# Fitting a minibinder to a Clostridium phage protein

The target is a phage protein from Clostridium, or possibly one domain of it. Its binding site combines an acidic helix, a short strand and several loops, and the binder is a 91-residue miniprotein. All structures and binding effects here are computed predictions, not measurements from the lab.

Target sequence: MDKWMYSLTDSEVWQGEEFNTKEEAITEGRKEAIRGQEEEFRNDYFSVGQIEKVFPSGVDVENILENVAENTRADICEVGDDYLYDVTENHSQELEEKLNEVLFEWMKKYEYEPTFYAIKNIEQIEL

Starting binder: SSSSLSSLLSRGGKDRIAIFKPTPEQRAAAIAEAARLIEELRRRPENEKPAAFLATLLEEALAADPDGPVKPLFRLVAYSKRARKRLEEQQ

Here is the predicted structure of the unmutated complex.
């Protein structure tokens, strides 16, 4: 169900229509490139690529726990402690899952999910 | 809020990204850039044909409903990028 698009330039950002098949993207890209040559916009090639939805990577639980430990110690005496050093991998993973659930639900609720896509399987099409 | 979103994304290798829903700001920037490029192209007689074509695309993008089909705007953007490359190659 991954859609395709084309690009007439070498830009890292592709803007354009999406197509249901690679062949449709090639056909329309070729047609537009040829149209551009008629208007003196030369192309030696163009590109097609497959669109992939992008998802947030989620929280860095190790960093979060480190920040909590640091902030907690900031107002306490200099007696050294290993606060949160003993968090197990299993407990860290459980926390990560719960935090990500809250974060992603919040992002969806307020429309903070990515509105752009990654492009893979890029091919150059010679004219 | 939008600037912090980039740090949340996971990416690998050399990345390309696609945008299908231009913001009003992106639309305005594309229109302004096309107008600038048309003026620059027309400073040289050899660029009149591509300048006229870009001008036609600009008119089509301006006539299109901002909330409607995105193709006119994206054609304008594609040819604006190609016009910029042409100008860079000329000087």
């Amino acid at each position: 169900m991954d859609k395709w698009m084309y690009s007439l330039t070498d830009s890292e950002v592709w803007q354009g229509e999406e197509f249901n098949t690679k062949e449709e993207a090639i056909t329309e890209g070729r047609k537009e490139a040829i149209r551009g040559q008629e208007e003196e916009f030369r192309n030696d090639y163009f590109s097609v690529g497959q669109i992939e939805k992008v998802f947030p990577s989620g929280v860095d639980v190790e960093n979060i726990l480190e920040n909590v430990a640091e902030n907690t110690r900031a107002d306490i005496c200099e007696v050294g402690d290993d606060y949160l050093y003993d968090v197990t991998e299993n407990h860290s993973q459980e926390l990560e899952e719960k935090l990500n659930e809250v974060l992603f639900e919040w992002m969806k609720k307020y429309e903070y999910e990515p509105t752009f896509y990654a492009i893979k399987n890029i091919e150059q099409i010679e004219l | 809020s939008s600037s912090s979103l980039s740090s949340l994304l996971s990416r690998g290798g050399k990345d390309r990204i696609a945008i299908f829903k231009p913001t009003p700001e992106q639309r305005a920037a594309a229109i302004a850039e096309a107008a600038r490029l048309i003026e620059e192209l027309r400073r040289r007689p050899e660029n009149e044909k591509p300048a006229a074509f870009l001008a036609t695309l600009l008119e089509e993008a301006l006539a299109a409903d901002p909330d409607g089909p995105v193709k006119p705007l994206f054609r304008l953007v594609a040819y604006s990028k190609r016009a910029r490359k042409r100008l860079e190659e000329q000087q």

Each mutant is made from the parent, the best design so far, and compared with it. Mutations always refer to the binder.

## Helices 4 and 1

Does Y79I, in helix 4, increase predicted binding, decrease it or leave it unchanged?

Result: Decreased, by a lot. Binder Y79 rests against target E32, G36 and F41, hydrogen bonding to E32 and to the backbone of E32 and G36. The mutant cannot be placed reliably on the target, perhaps because short, branched isoleucine cannot fill the ring's space.

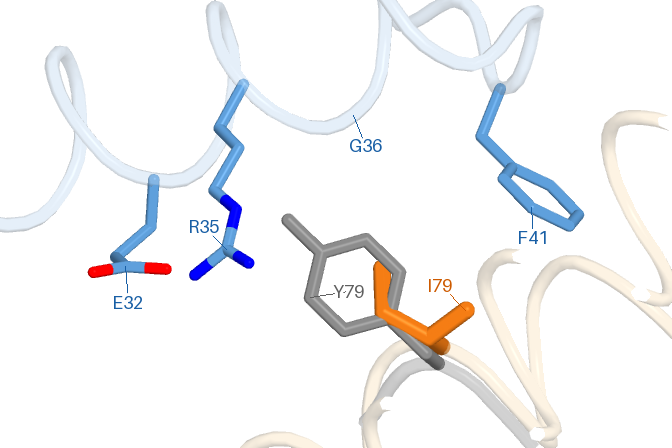
Y79I near target E32, G36 and F41, with the old side chain gray, the new one orange and the target blue. These views use one predicted model apiece and draw its polar contacts as dashes; only those that persist from model to model count as bonds in the text.

True or false: does Y79F strengthen predicted binding?

Result: False; it is essentially unchanged. Phenylalanine gives up the hydrogen bonds but keeps target G36 and F41 and touches target L8, while binder K71 gains a salt bridge to target E28. The ring seems to matter more than the hydroxyl. The parent keeps Y79.

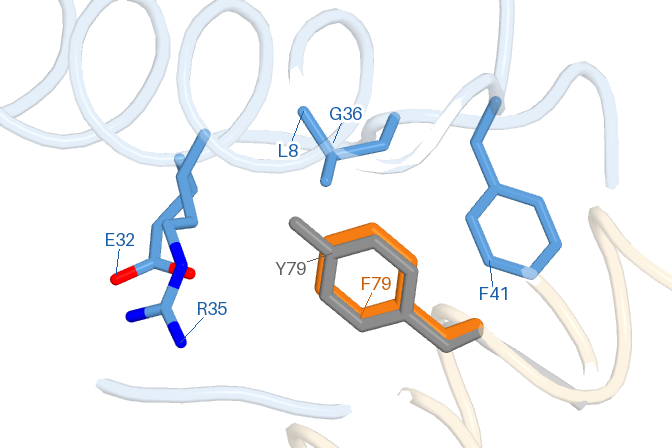
Y79F among target L8, E32, G36 and F41.

How does L9F, in helix 1, compare with the parent in predicted affinity?

Result: It matches the parent closely. The leucine has no lasting contact with the target. Phenylalanine reaches target E12 and V13, but the added contact brings no clear benefit, so L9 stays.

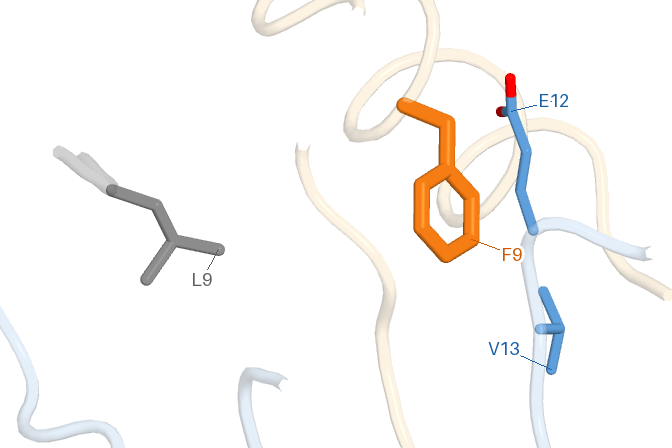
L9F by target E12 and V13, with the old binder overlaid on the new pose.

Is predicted binding increased, decreased or unchanged by F74Y, in helix 4?

Result: Increased, and F74Y joins the parent. Both rings lie against target Q15 and G16. Elsewhere, binder K81 gains a hydrogen bond to target Q15, binder I17 meets target F116, and binder K49 loses target E39. The new hydroxyl shows no hydrogen bond to the target, so the contacts leave the gain partly unexplained.

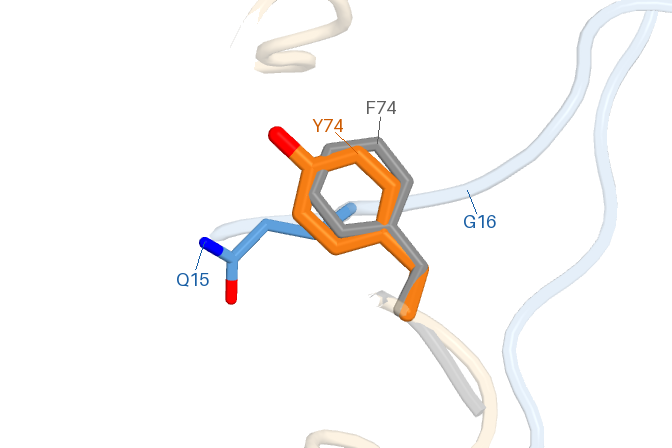
F74Y against target Q15 and G16.

## The binder's strand

Is it true that A18L strengthens predicted binding?

Result: False; it gets weaker, and A18 stays. The alanine touches target M5 and I119, and its backbone bonds to target Y117. Leucine trades all this for contact with target F116, and neighboring I17 loses its backbone bond to target W14. The larger side chain probably disturbs the strand pairing.

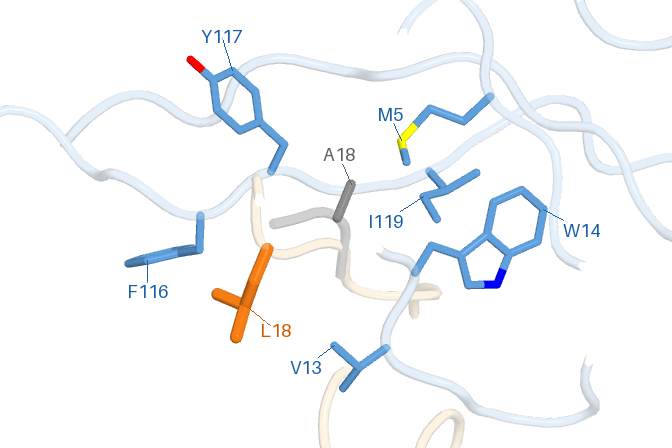
A18L near target M5, F116, Y117 and I119.

Where does R16N stand against the parent in predicted affinity?

Result: About level, so R16 stays. Asparagine still touches target E12, W14 and I119, though it loses target I122 and the backbone bond to I119. Arginine's length and charge appear dispensable here.

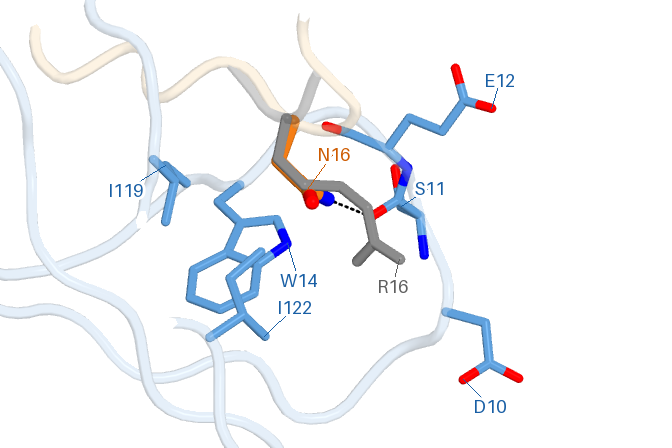
R16N beside target E12, W14, I119 and I122.

## Helix 3, helix 4 and the loop after the strand

Do A18V, F53E, A78L and Y79I together raise predicted binding, lower it or leave it unchanged?

Result: They lower it sharply, with no dependable bound structure. Besides the changes at 18 and 79, helix 3 loses a ring that covers target R35, E39 and F41, and helix 4 gains bulk where A78 only grazes target T9. Y79I is very damaging alone, so the other mutations cannot be judged. All are dropped.

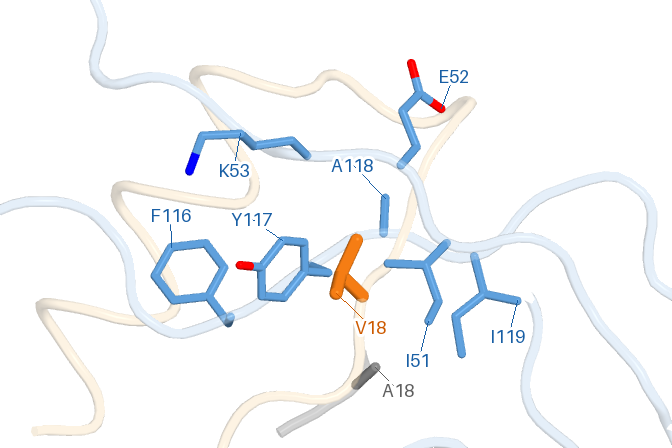
A18V near target F116, Y117 and I119, with the mutant overlaid on the parent's pose.

True or false: does K49F, in helix 3, improve predicted binding?

Result: False; it gets much weaker, and K49 stays. The lysine hydrogen bonds to the backbone of target E38 and lies along E40. With phenylalanine, the binder's placement becomes uncertain. A greasy ring that cannot donate a hydrogen bond likely suits this acidic patch poorly.

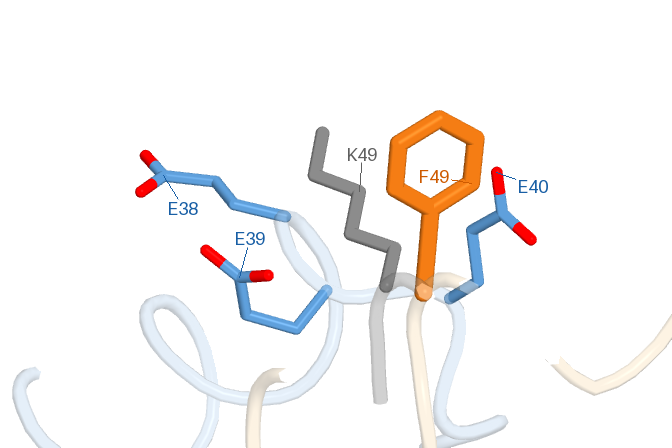
K49F beside target E38, E39 and E40.

How does a mutant with K49I, P50L, K71A and K81E compare with the parent in predicted affinity?

Result: It falls short, has no reliable pose and is set aside. In the parent, K49 and P50 meet the target's E38–F41 stretch, K71 touches target E17, and K81 hydrogen bonds to target S11, V13 and Q15. Removing positive charge opposite an acidic surface plausibly hurts, but no single mutation can be blamed.

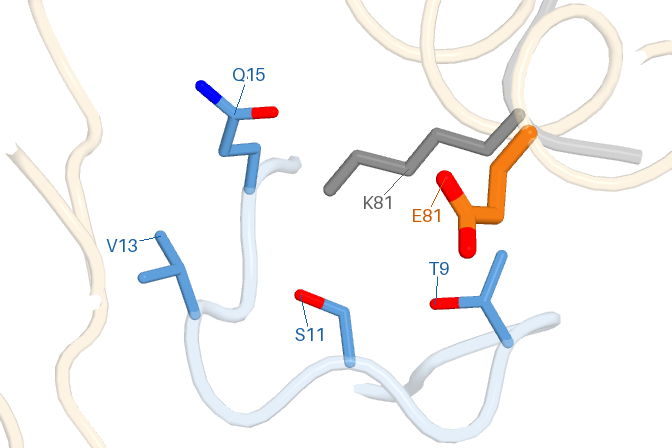
K81E near target T9, S11, V13 and Q15.

Is predicted binding higher, lower or unchanged with I19Q, in the loop?

Result: Unchanged, so I19 remains. Glutamine swaps isoleucine's contact with target V13 for a hydrogen bond to target Q15, which looks like an even trade. The backbone bond to target W14 persists.

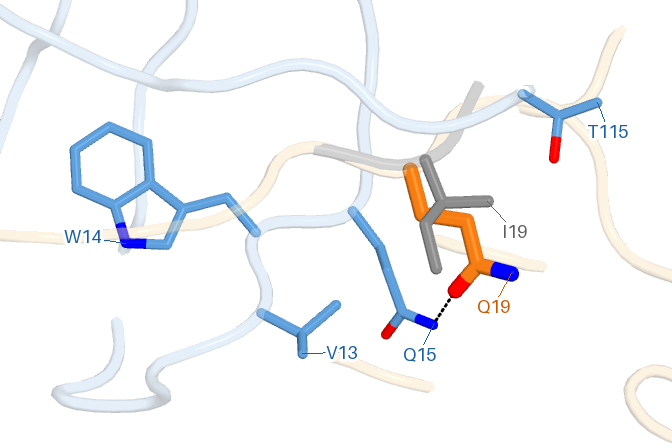
I19Q by target V13, W14 and Q15.

Is it true that A83W, in helix 4, tightens predicted binding?

Result: False; it weakens greatly, and A83 stays. The alanine sits against target F41, while the tryptophan mutant yields no trustworthy complex. There is probably no room for so large a ring.

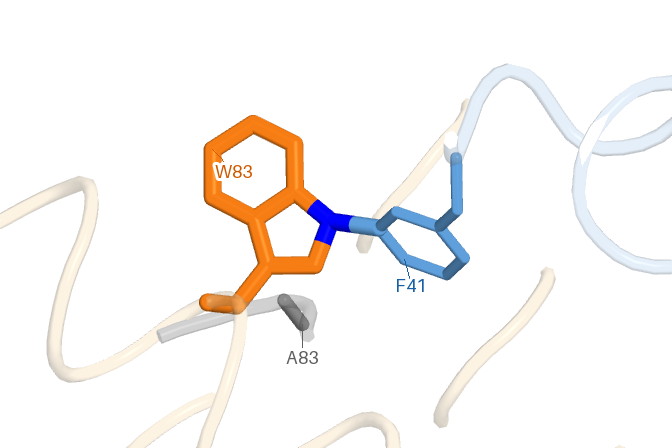
A83W next to target F41.

## Around the loop and the flanking helices

How does F20P, in the loop, measure up to the parent in predicted affinity?

Result: It outperforms the parent and is carried forward. Phenylalanine touches target M5, G16, E18, I51 and Y117, and proline keeps only E18 and Y117. However, binder L8, I17 and V77 gain contacts with target F116, V13 and Q15, respectively. A compact residue may let the surrounding surface settle better.

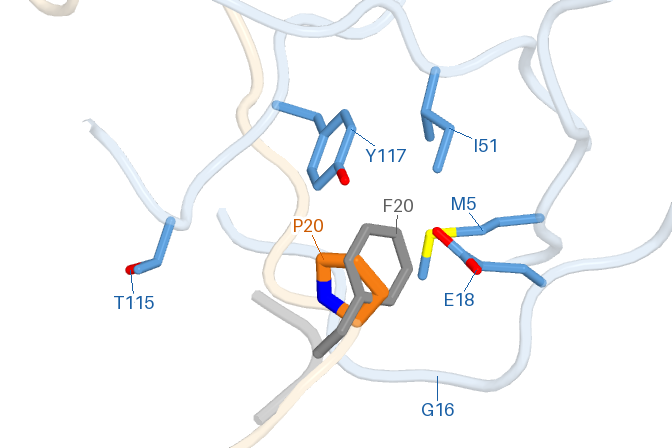
F20P near target M5, G16, E18, I51 and Y117.

Do A18G, I19L, K81Y and R82L together increase predicted binding, decrease it or leave it unchanged?

Result: Increased, and all four enter the parent. G18 sheds alanine's side-chain contacts but keeps the backbone bond to target Y117. L19 adds contact with target Q15 and its own backbone bond to Y117, while P20 shifts toward target Q15 and T115.

On helix 4, Y81 lies along target T9, D10 and S11, hydrogen bonding to D10 in place of lysine's partners V13 and Q15. L82 gives up arginine's hydrogen bonds to target F41 and N43 and nestles against T9 and F41. Closer backbone pairing and better packing may both help, but the credit belongs to the set.

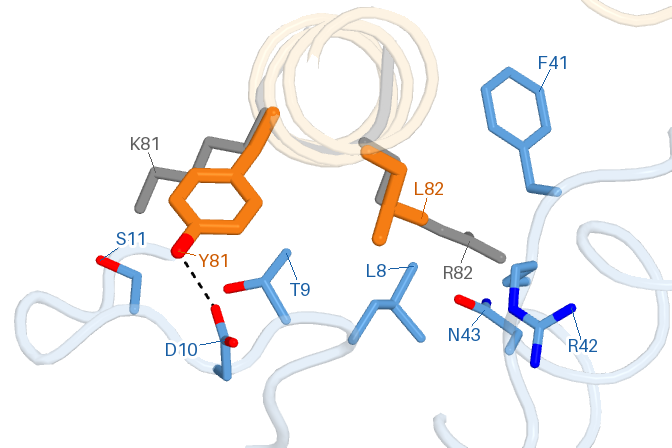
R82L and K81Y near target T9, D10, S11, F41 and N43.

True or false: does P20G strengthen predicted binding?

Result: False; it is essentially unchanged, and P20 stays. Proline touches target T115 and makes a backbone bond to target Q15, whereas glycine pairs backbone to backbone with T115. Binder I17 and P22 lose target F116 and Q15, respectively. Small size may count for more than rigidity here.

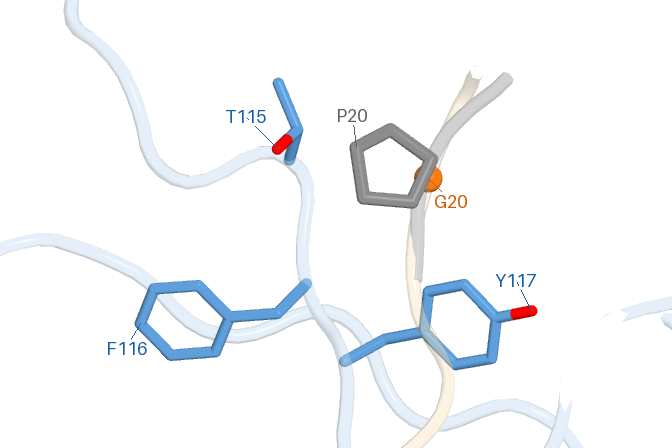
P20G beside target T115, F116 and Y117.

How does the combination G18A, L19I, L73F and Y81E compare with the parent in predicted affinity?

Result: It falls short and is not kept. A18 regains target M5 and I119, but I19 lacks leucine's links to target Q15 and Y117, and P20 leaves Q15 and T115. E81 holds only target T9 and brings negative charge near target D10. Position 73 has no persistent target contact either way. The loop changes and the charge could both contribute.

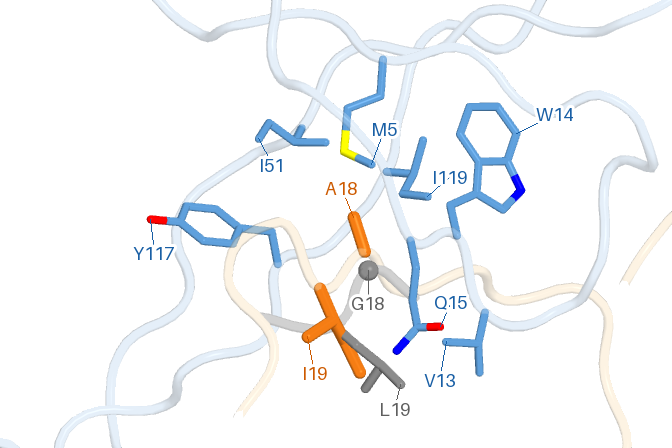
G18A and L19I near target M5, V13, W14, Q15, Y117 and I119.

Is predicted binding increased, decreased or unchanged by P20I?

Result: Decreased, so P20 stays. Isoleucine leans on target Y117 instead of Q15 and T115. Binder L19 loses its backbone bond to Y117, and binder P22 and Y74 lose target Q15 and E17, respectively. As with phenylalanine, bulk here seems to cost the neighbors their contacts.

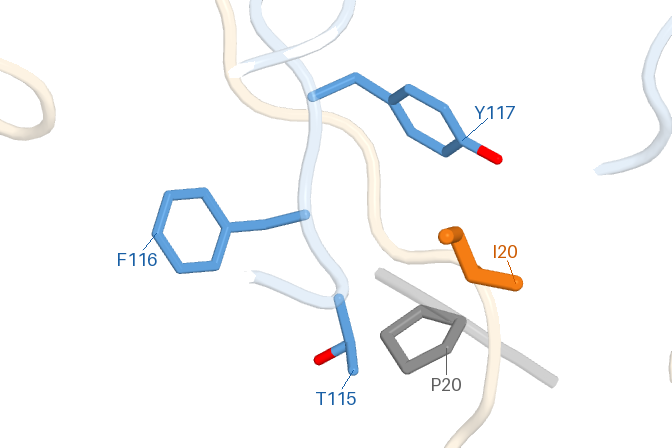
P20I near target T115, F116 and Y117.

Is it true that L5Y, in helix 1, improves predicted binding?

Result: False; it is about the same, and L5 stays. Neither side chain engages the target consistently, which probably explains the indifference.

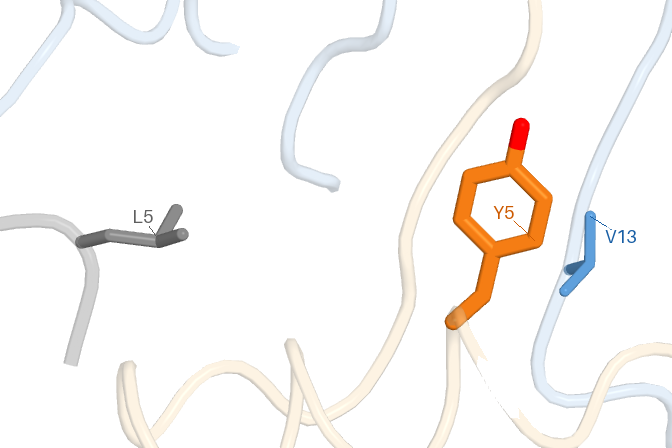
L5Y near target V13, with the old binder overlaid on the new pose.

## The whole interface

The best design carries A18G, I19L, F20P, F74Y, K81Y and R82L. It is predicted to bind far better than the starting binder, with a confidently modelled interface.

Final binder: SSSSLSSLLSRGGKDRIGLPKPTPEQRAAAIAEAARLIEELRRRPENEKPAAFLATLLEEALAADPDGPVKPLYRLVAYSYLARKRLEEQQ

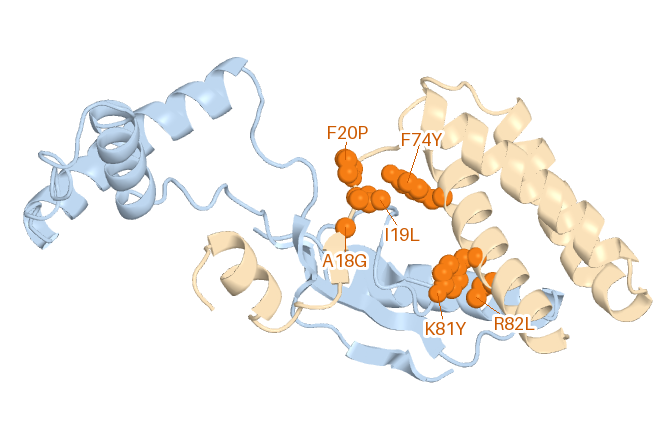
The final complex, with the target pale blue, the binder pale orange and side chains that differ from the start as orange spheres.

The predictions favor a binder whose residues 16–19 pair through their backbone with target E12, W14, Y117 and I119. Small residues suit this region: glycine or alanine at 18, and proline or glycine at 20. Binder positions 16 and 19 tolerate some polar substitution.

Around target F41, they favor an aromatic ring at binder position 79, alanine at 83, and lysine at 49 facing target E38–E40. Binder P50 and F53 also cover F41, and K71 and R75 form salt bridges with target E17 and E32, though none of these is tested alone. Tyrosine is preferred at 74, over target Q15 and G16, while Y81 and L82 are supported only as part of a group.

The changes to avoid are bulk at 18, 20 or 83, isoleucine at 79 and phenylalanine at 49. Added negative charge also looks unpromising on this acidic target, although that evidence comes only from combined mutations.